# A helical minibinder against an archaeal DUF2240 protein

A tryptophan at the end of a target helix is the landmark of this site. Around it lie small alanines, several acidic side chains and a loop bearing a phenylalanine. The target is an archaeal protein of the DUF2240 family, possibly a single domain of it, and the binder is an 86-residue miniprotein. All structures and binding outcomes here are computed predictions rather than measurements, and only experiments could confirm them.

Target sequence: MADTRDELAGVVDLFDGLARDELEQALVELAFKQGKEVEREAFAAEIERAVEAYYLVEAETDDDDGRDGDDSDRDAESVLVAGPAAFPTVPENGEDLPHILDVPDRELDREGLGESVAERLREEARTIAAAGDAERARELLDVSYDLEAWAPVEADDVRETLDRAFE

Starting binder sequence: MLSEYVRELLRRAKEVARSGGSSEAIEALVKEYYRKLKGSRRALNEVKDAVRFYYALIYDTKDPELKRRYRIVYLILKLLYRKLRR

Modelled complex:
């Protein structure tokens, strides 16, 4: 059975990124096709756990003008994309979702995304090291290596920070 | 330029992806190249760069079938990278 977080990443990959409400709706459609009960609060919790584990990360969009009609050109819509920790895996019946959901095309700033995730990881590493949370530190160590294979960033400083959690 | 083993790995990974990417084929390829490449810092860096390249390529590709193949190559390379970096 595929990891739920990998399946969330797989669903967002079908669309090259989804806002949280769009991902929740995709999960509703998927649950319906699988004959499962729809539990939106549980979906939201699963999404958060995937974000916390770096299976999903938030990306800014540069080209989203929105349907609102407002002139807020500086406001970027935040979407979720597959993160460095994931092996995105399309769940059963998931391949049909792009034909069911009407999700706008978006463009992502890949260079900016890598640095944003690296900065997030550095901040969390400092918190975890200060707390001495060795279990979380081991998880973040793995993320640090995945991050370097995901974006052109260096994470040696993250790993040095995390080493303090094992003292 | 990529080393000879990594160029061969990429060719074979693409072949596995074109053929559907069975779990057995993926695991076999990862095991073979882990054995051939372990201990090589150059190969580790080349595989890391390839993982990075294919991840970006997935997002740049609109053809659903081609995207699916790139995801399989990415999976093979990422599994291998995780083994090599240990």

The binder meets the target with its third and fourth helices. Helix 3 runs along target residues Glu148 to Pro152, including Trp150, and reaches Asp13, Asp16 and Arg110. Helix 4 covers the target's Phe87 loop and the helix carrying Asp142, Tyr145 and Asp146. Every mutation is in the binder, and each variant is built on and compared with the template, the best design up to that point.

## The Ala149 surface and the Phe87 loop

Variant 1 is p.Lys48Arg, in helix 3, where the lysine rests against target Glu148 and Ala149. The annotation from modeling is a probably better binder, and this becomes the template. Arginine touches the same residues and forms no new salt bridge. Its broad, flat guanidinium group may cover the surface more fully while keeping a positive charge near the glutamate, though the contacts alone do not explain the gain.

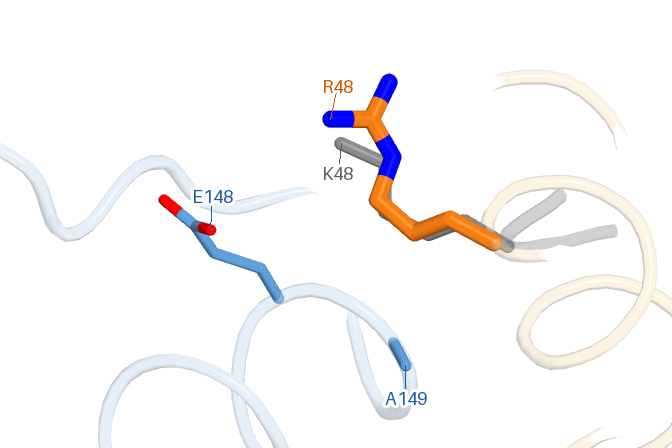
The p.Lys48Arg mutation beside target Glu148 and Ala149, with the old side chain in gray, the new one in orange and target residues in blue. Here and below, any dashes link polar atoms that lie close in one sampled model; some don't hold up in repeat predictions, and the text doesn't count them.

Variant 2, p.Lys78Leu, replaces a helix 4 lysine that lies against target Phe87 and hydrogen-bonds to the backbone of target Pro84 and Ala86. Modeling suggests that the binder loses a great deal of affinity. Leucine still meets Phe87 but has nothing to donate to the loop's carbonyl oxygens. Lysine seems to do double duty here, packing with its carbon chain and gripping the backbone with its amino group.

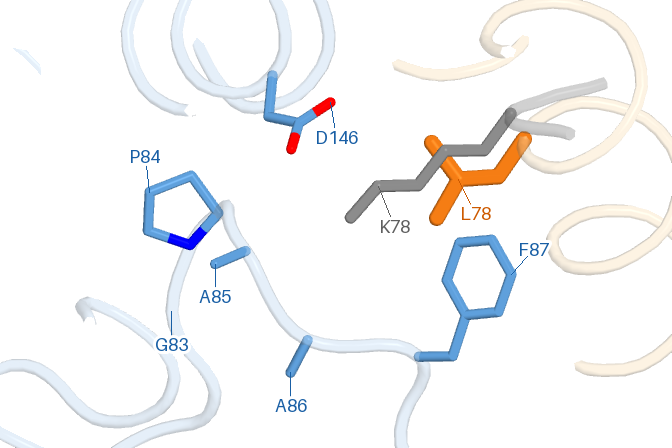
The p.Lys78Leu mutation at the target loop from Gly83 to Phe87.

## The Asp13 and Tyr145 patches

Variant 3, p.Tyr59Gly, removes a helix 3 tyrosine that, in the template, hydrogen-bonds to target Asp13 and sits against both Asp13 and Arg110. The predicted effect on binding is strongly negative. Glycine makes no lasting contact with the target. Losing the ring and its hydroxyl probably explains much of this, and glycine's flexibility may also weaken the helix.

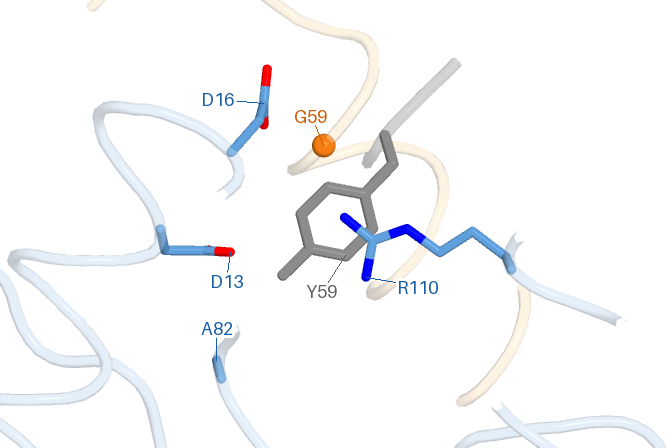
The p.Tyr59Gly mutation with target Asp13, Asp16 and Arg110.

Variant 4 is p.Tyr81His. This helix 4 tyrosine lies across target Tyr145 and Ala149 and donates a hydrogen bond to the Tyr145 backbone. As I read the prediction, the mutation is a large loss for binding. Histidine only grazes those residues, and the hydrogen bond is gone. Its smaller, more polar ring appears too short to fill the space.

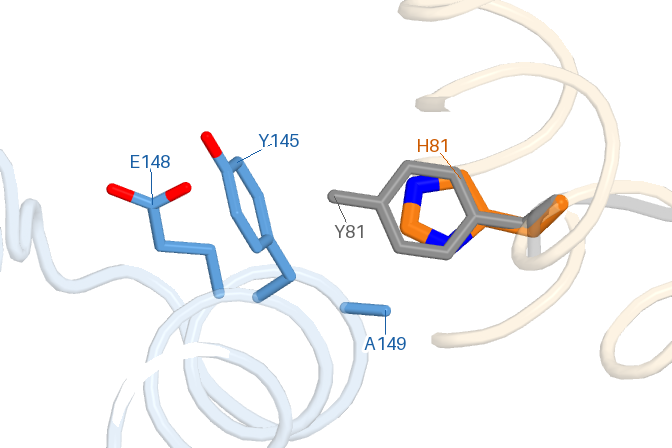
The p.Tyr81His mutation facing target Tyr145, Glu148 and Ala149.

## Along helix 4

Variant 5, p.Leu79Tyr, enlarges a leucine that leans on target Phe87. With this mutation introduced, the computed verdict is essentially no change in binding, and the template stays. Tyrosine also leans on Phe87, while elsewhere binder Tyr59 stops packing against target Asp13. There seems to be room for a ring at position 79, but little reward for it.

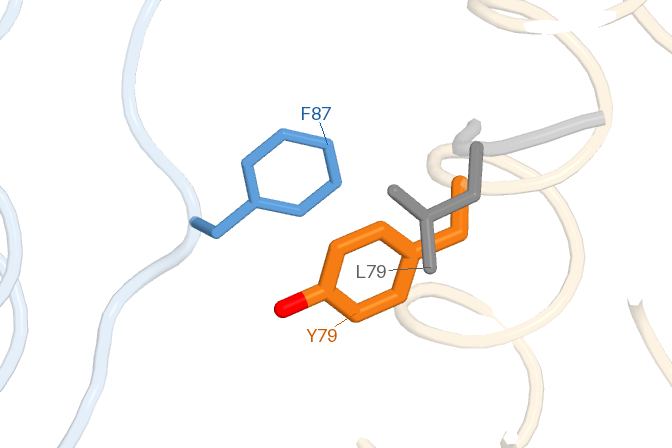
The p.Leu79Tyr mutation next to target Phe87.

Variant 6 combines p.Arg48Leu and p.Tyr81Arg. The arginine it replaces contacts target Glu148 and Ala149, and the tyrosine contacts target Tyr145 and Ala149. This pair is probably a far worse binder, according to the model. No reliable bound arrangement emerges, so there are no new contacts to interpret. Given the histidine result, losing Tyr81 is a plausible cause, but the two mutations cannot be separated.

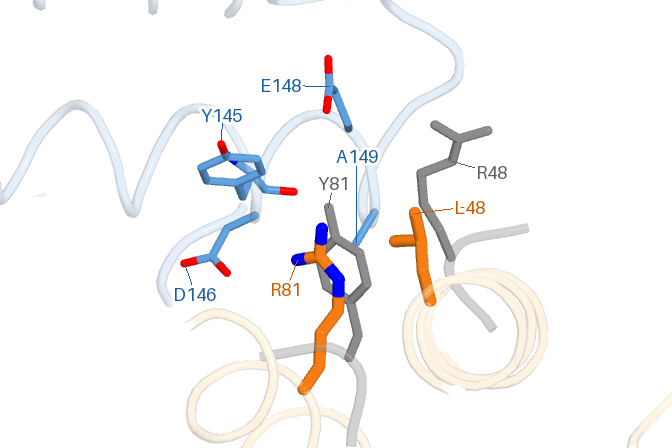
The p.Arg48Leu and p.Tyr81Arg mutations with target Tyr145, Asp146, Glu148 and Ala149.

Variant 7, p.Leu75Asn, changes another helix 4 leucine that touches target Phe87. Modeling suggests that the binder loses affinity. Asparagine still reaches the ring, so the difference probably lies in the quality of the contact. A polar amide is a poorer partner for a phenyl ring than a branched hydrocarbon, and it is less at home in a helix.

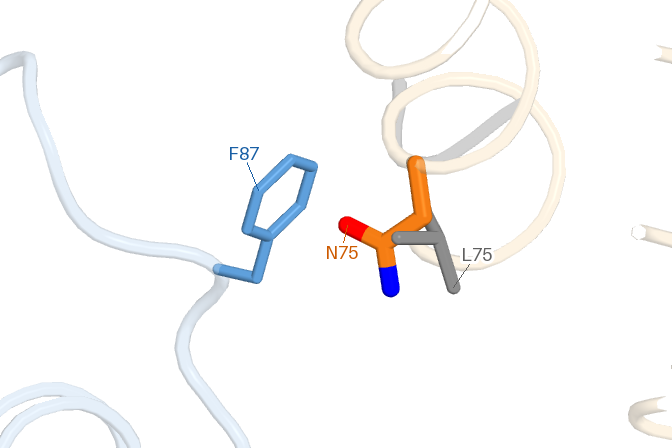
The p.Leu75Asn mutation next to target Phe87.

Variant 8, p.Tyr81Ala, trims the tyrosine over target Tyr145 and Ala149 to a methyl group. The computed effect on binding is severely negative. The model cannot place the binder on the target with any certainty. Together with the histidine variant, this suggests that the interface depends on a large side chain filling this spot, and the variant containing Arg81 hints that length alone is not enough.

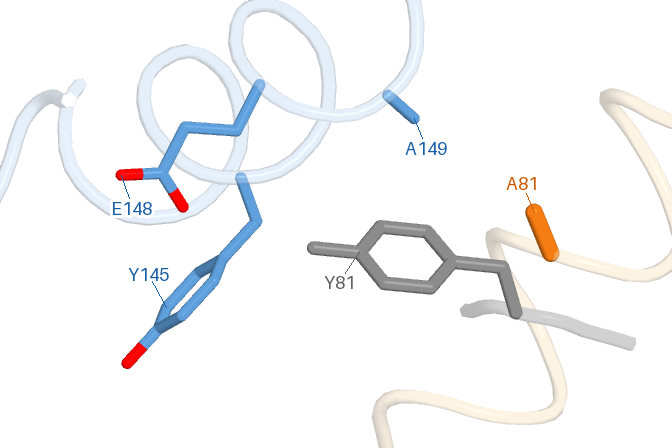
The p.Tyr81Ala mutation with target Tyr145, Glu148 and Ala149.

## Around Trp150

Variant 9 is p.Tyr55Asn, in helix 3. In the template, the tyrosine packs against target Trp150 and hydrogen-bonds to it and to the backbone of target Ala82. The way I see the prediction, this is a large gain for binding, and the variant becomes the template, with Arg48 retained. Asparagine gives up the tyrosine's contacts and hydrogen-bonds to the Trp150 backbone instead, while binder Arg52 ceases to pack on target Ala149. A shorter contact list hardly explains such a gain. One possibility is that the ring crowds this spot, whereas a compact amide lets the helix seat more comfortably.

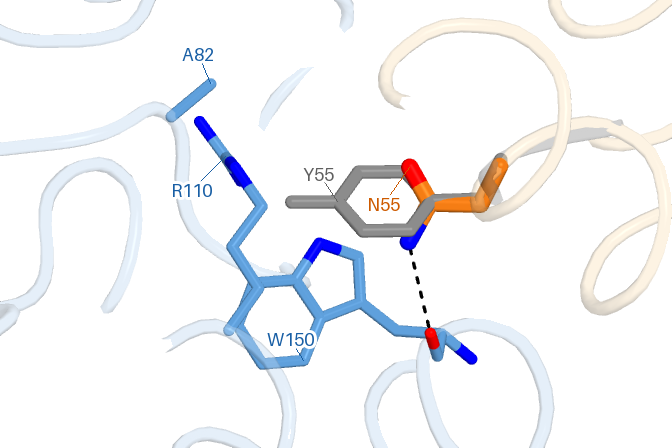
The p.Tyr55Asn mutation among target Ala82, Arg110 and Trp150.

Variant 10 is p.Arg52His, one helical turn away. The arginine hydrogen-bonds to the backbone of target Glu148 and Ala151, lies against Ala151 and Pro152, and shares a main-chain hydrogen bond with Ala149. If this mutation is introduced, the predicted verdict is impaired binding. Histidine keeps the main-chain bond and the packing but loses the bonds to Glu148 and Ala151. In this setting, it apparently gains nothing to make up for them.

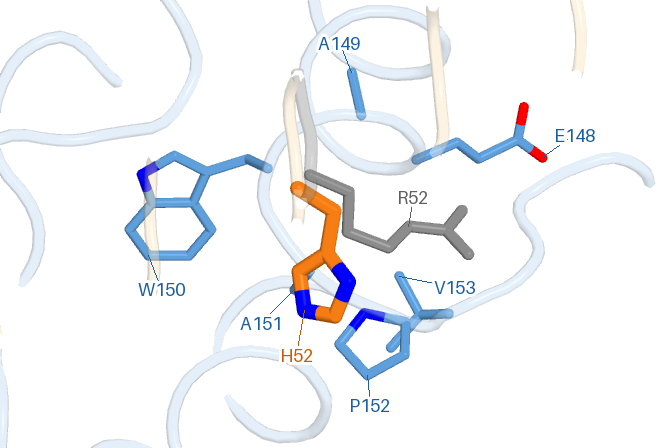
The p.Arg52His mutation along the target stretch from Glu148 to Val153.

## The charged side chains and their neighbors

Variant 11 pairs p.Lys78Tyr with p.Arg85Lys. Binder Lys78 holds the target's Phe87 loop, while binder Arg85 forms salt bridges with target Asp142 and Asp146 and rests on Tyr145. The computed annotation is a probably much worse binder. No trustworthy complex is obtained. Tyrosine may be unable to reproduce lysine's grip on the loop, and lysine may span the aspartates less well than arginine, but neither mutation is tested alone.

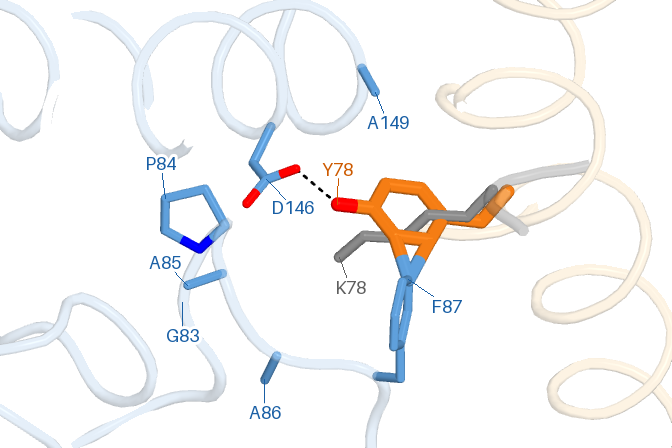
The p.Lys78Tyr mutation with the target's Gly83 to Phe87 loop, Asp146 and Ala149.

Variant 12, p.Asn45Asp, alters a helix 3 residue that has no persistent contact with the target. Modeling suggests that the binder retains about the same affinity, and the mutation is not carried forward. Aspartate makes no steady contact either. The added negative charge is presumably too far from the acidic target surface to matter.

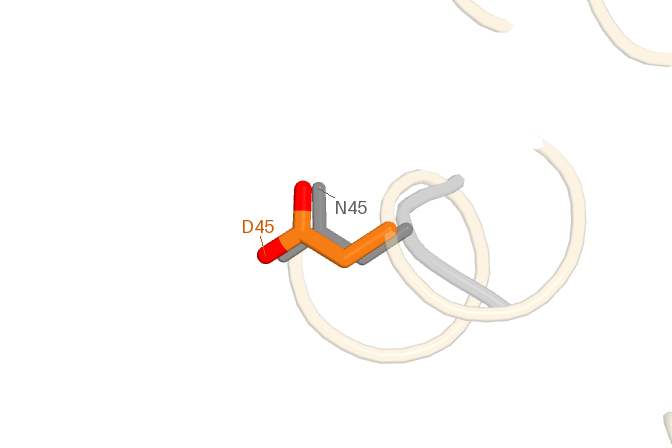
The p.Asn45Asp mutation, with no target residue near enough to be drawn.

Variant 13 combines p.Arg52Lys and p.Tyr59Lys, replacing the arginine bonded to the target backbone around Ala151 and the tyrosine that meets target Asp13 and Arg110. The predicted effect on binding is heavily negative. Lys52 touches target Ala149 and Ala151 without any hydrogen bond, and Lys59 finds no stable partner despite the nearby aspartates. Either loss could contribute, and positive charge alone evidently does not preserve these contacts.

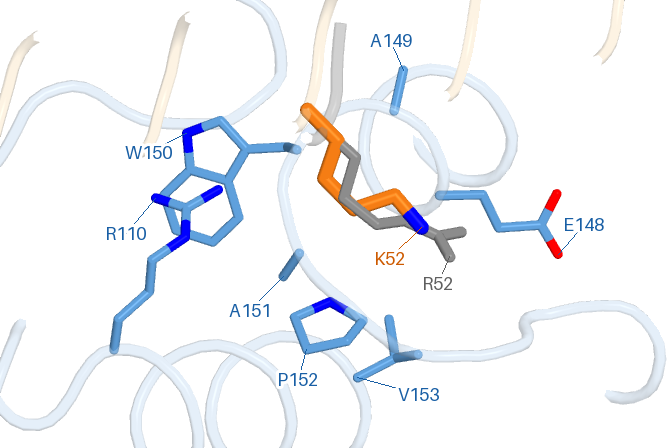
The p.Arg52Lys mutation along target Glu148 to Val153, with Arg110 also drawn.

Variant 14, p.Leu79Val, shortens the leucine beside target Phe87. To my eye, the predicted result is a non-event for binding, and the template is unchanged. Valine maintains the contact, and binder Arg86 picks up a salt bridge to target Asp142 with no clear benefit. Since leucine, tyrosine and valine fare alike, position 79 probably sits at a forgiving edge of the interface.

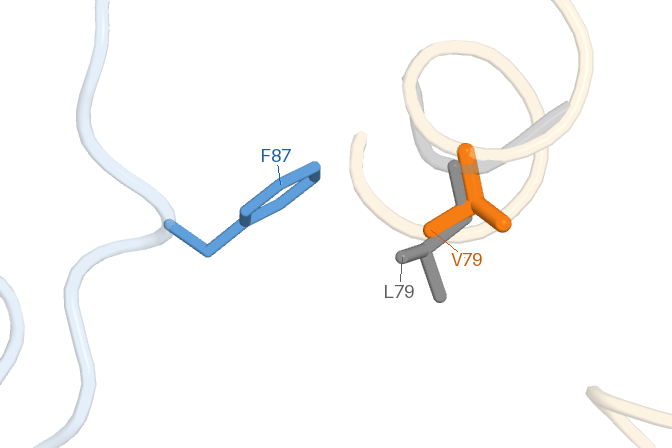
The p.Leu79Val mutation next to target Phe87.

Variant 15, p.Lys78Thr, puts a short polar residue in place of the lysine that touches target Phe87 and bonds to the Pro84 and Ala86 backbone. With this mutation, the computed verdict is major impairment of binding. Threonine still contacts Phe87, but its hydroxyl forms no bond to the loop. Binder Arg52 gains packing on target Ala149 and a hydrogen bond to the Val153 backbone, which does not compensate. As with leucine, the likely problem is the missing long-reaching donor.

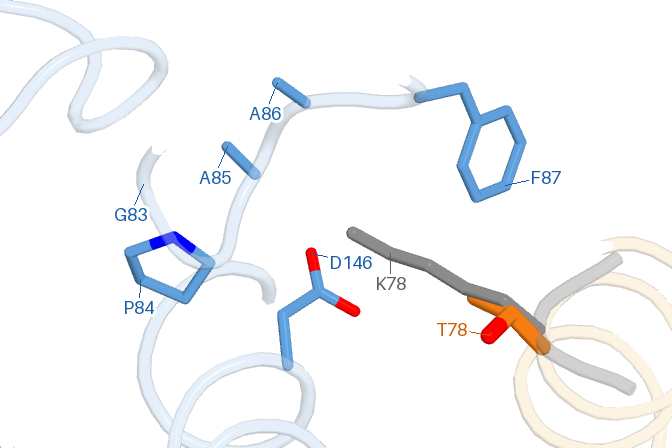
The p.Lys78Thr mutation with the target's Gly83 to Phe87 loop and Asp146.

## Helix 3 against Ala149

Variant 16 combines p.Val51Ala and p.Arg52His. The valine sits against target Ala149, and the arginine bonds to the target backbone at Glu148, Ala149 and Ala151 while packing on Ala151 and Pro152. The model marks this as a probably better binder, and it becomes the template. Ala51 still touches Ala149. His52 keeps only the main-chain hydrogen bond but now lies against the whole target stretch from Ala149 to Pro152, including Trp150. Elsewhere, binder Arg85 loses its salt bridge to target Asp146.

Because His52 alone is predicted to weaken binding on the same template, Ala51 makes the difference when histidine is present. The smaller neighbor may let the ring settle closer to the target. Whether Ala51 would help beside arginine is untested.

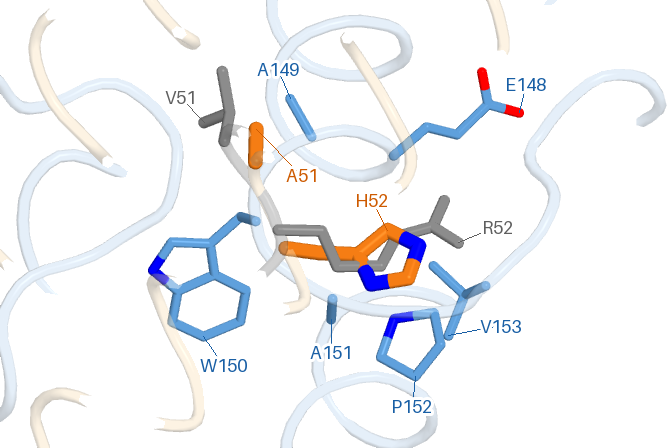
The p.Val51Ala and p.Arg52His mutations along target Glu148 to Val153.

## What this target asks of a binder

Variant 16 is the best design overall. It carries p.Lys48Arg, p.Val51Ala, p.Arg52His and p.Tyr55Asn, all in helix 3, and is predicted to bind far better than the starting design, with a confidently modeled interface.

Final binder sequence: MLSEYVRELLRRAKEVARSGGSSEAIEALVKEYYRKLKGSRRALNEVRDAAHFYNALIYDTKDPELKRRYRIVYLILKLLYRKLRR

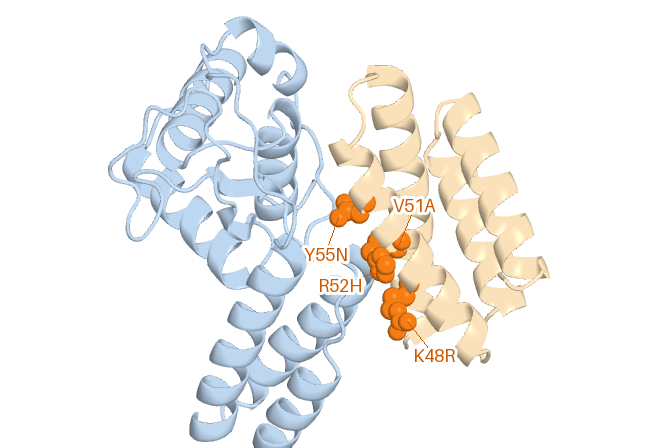
The whole final complex, with the target in pale blue, the binder in pale orange and the side chains that differ from the start as orange spheres.

On helix 3, the predictions favor a close fit to the target's Glu148 to Pro152 stretch: arginine at 48, a small alanine at 51 paired with histidine at 52, and a compact asparagine at 55 bonding to the Trp150 backbone. They also favor keeping tyrosine at 59, against target Asp13 and Arg110.

On helix 4, they favor lysine at 78 to reach the loop backbone, tyrosine at 81 to cover target Tyr145 and Ala149, and hydrophobic leucine at 75 against target Phe87. Binder Lys67, Arg71, Arg82 and Arg85 form salt bridges with the target's aspartates, although none is tested individually. Binder positions 45 and 79 tolerate the replacements tried.

The predictions argue against shrinking binder Tyr59 or Tyr81, removing the long donor at 78, placing a polar amide at 75, keeping the bulky tyrosine at 55, or using histidine at 52 while valine remains at 51.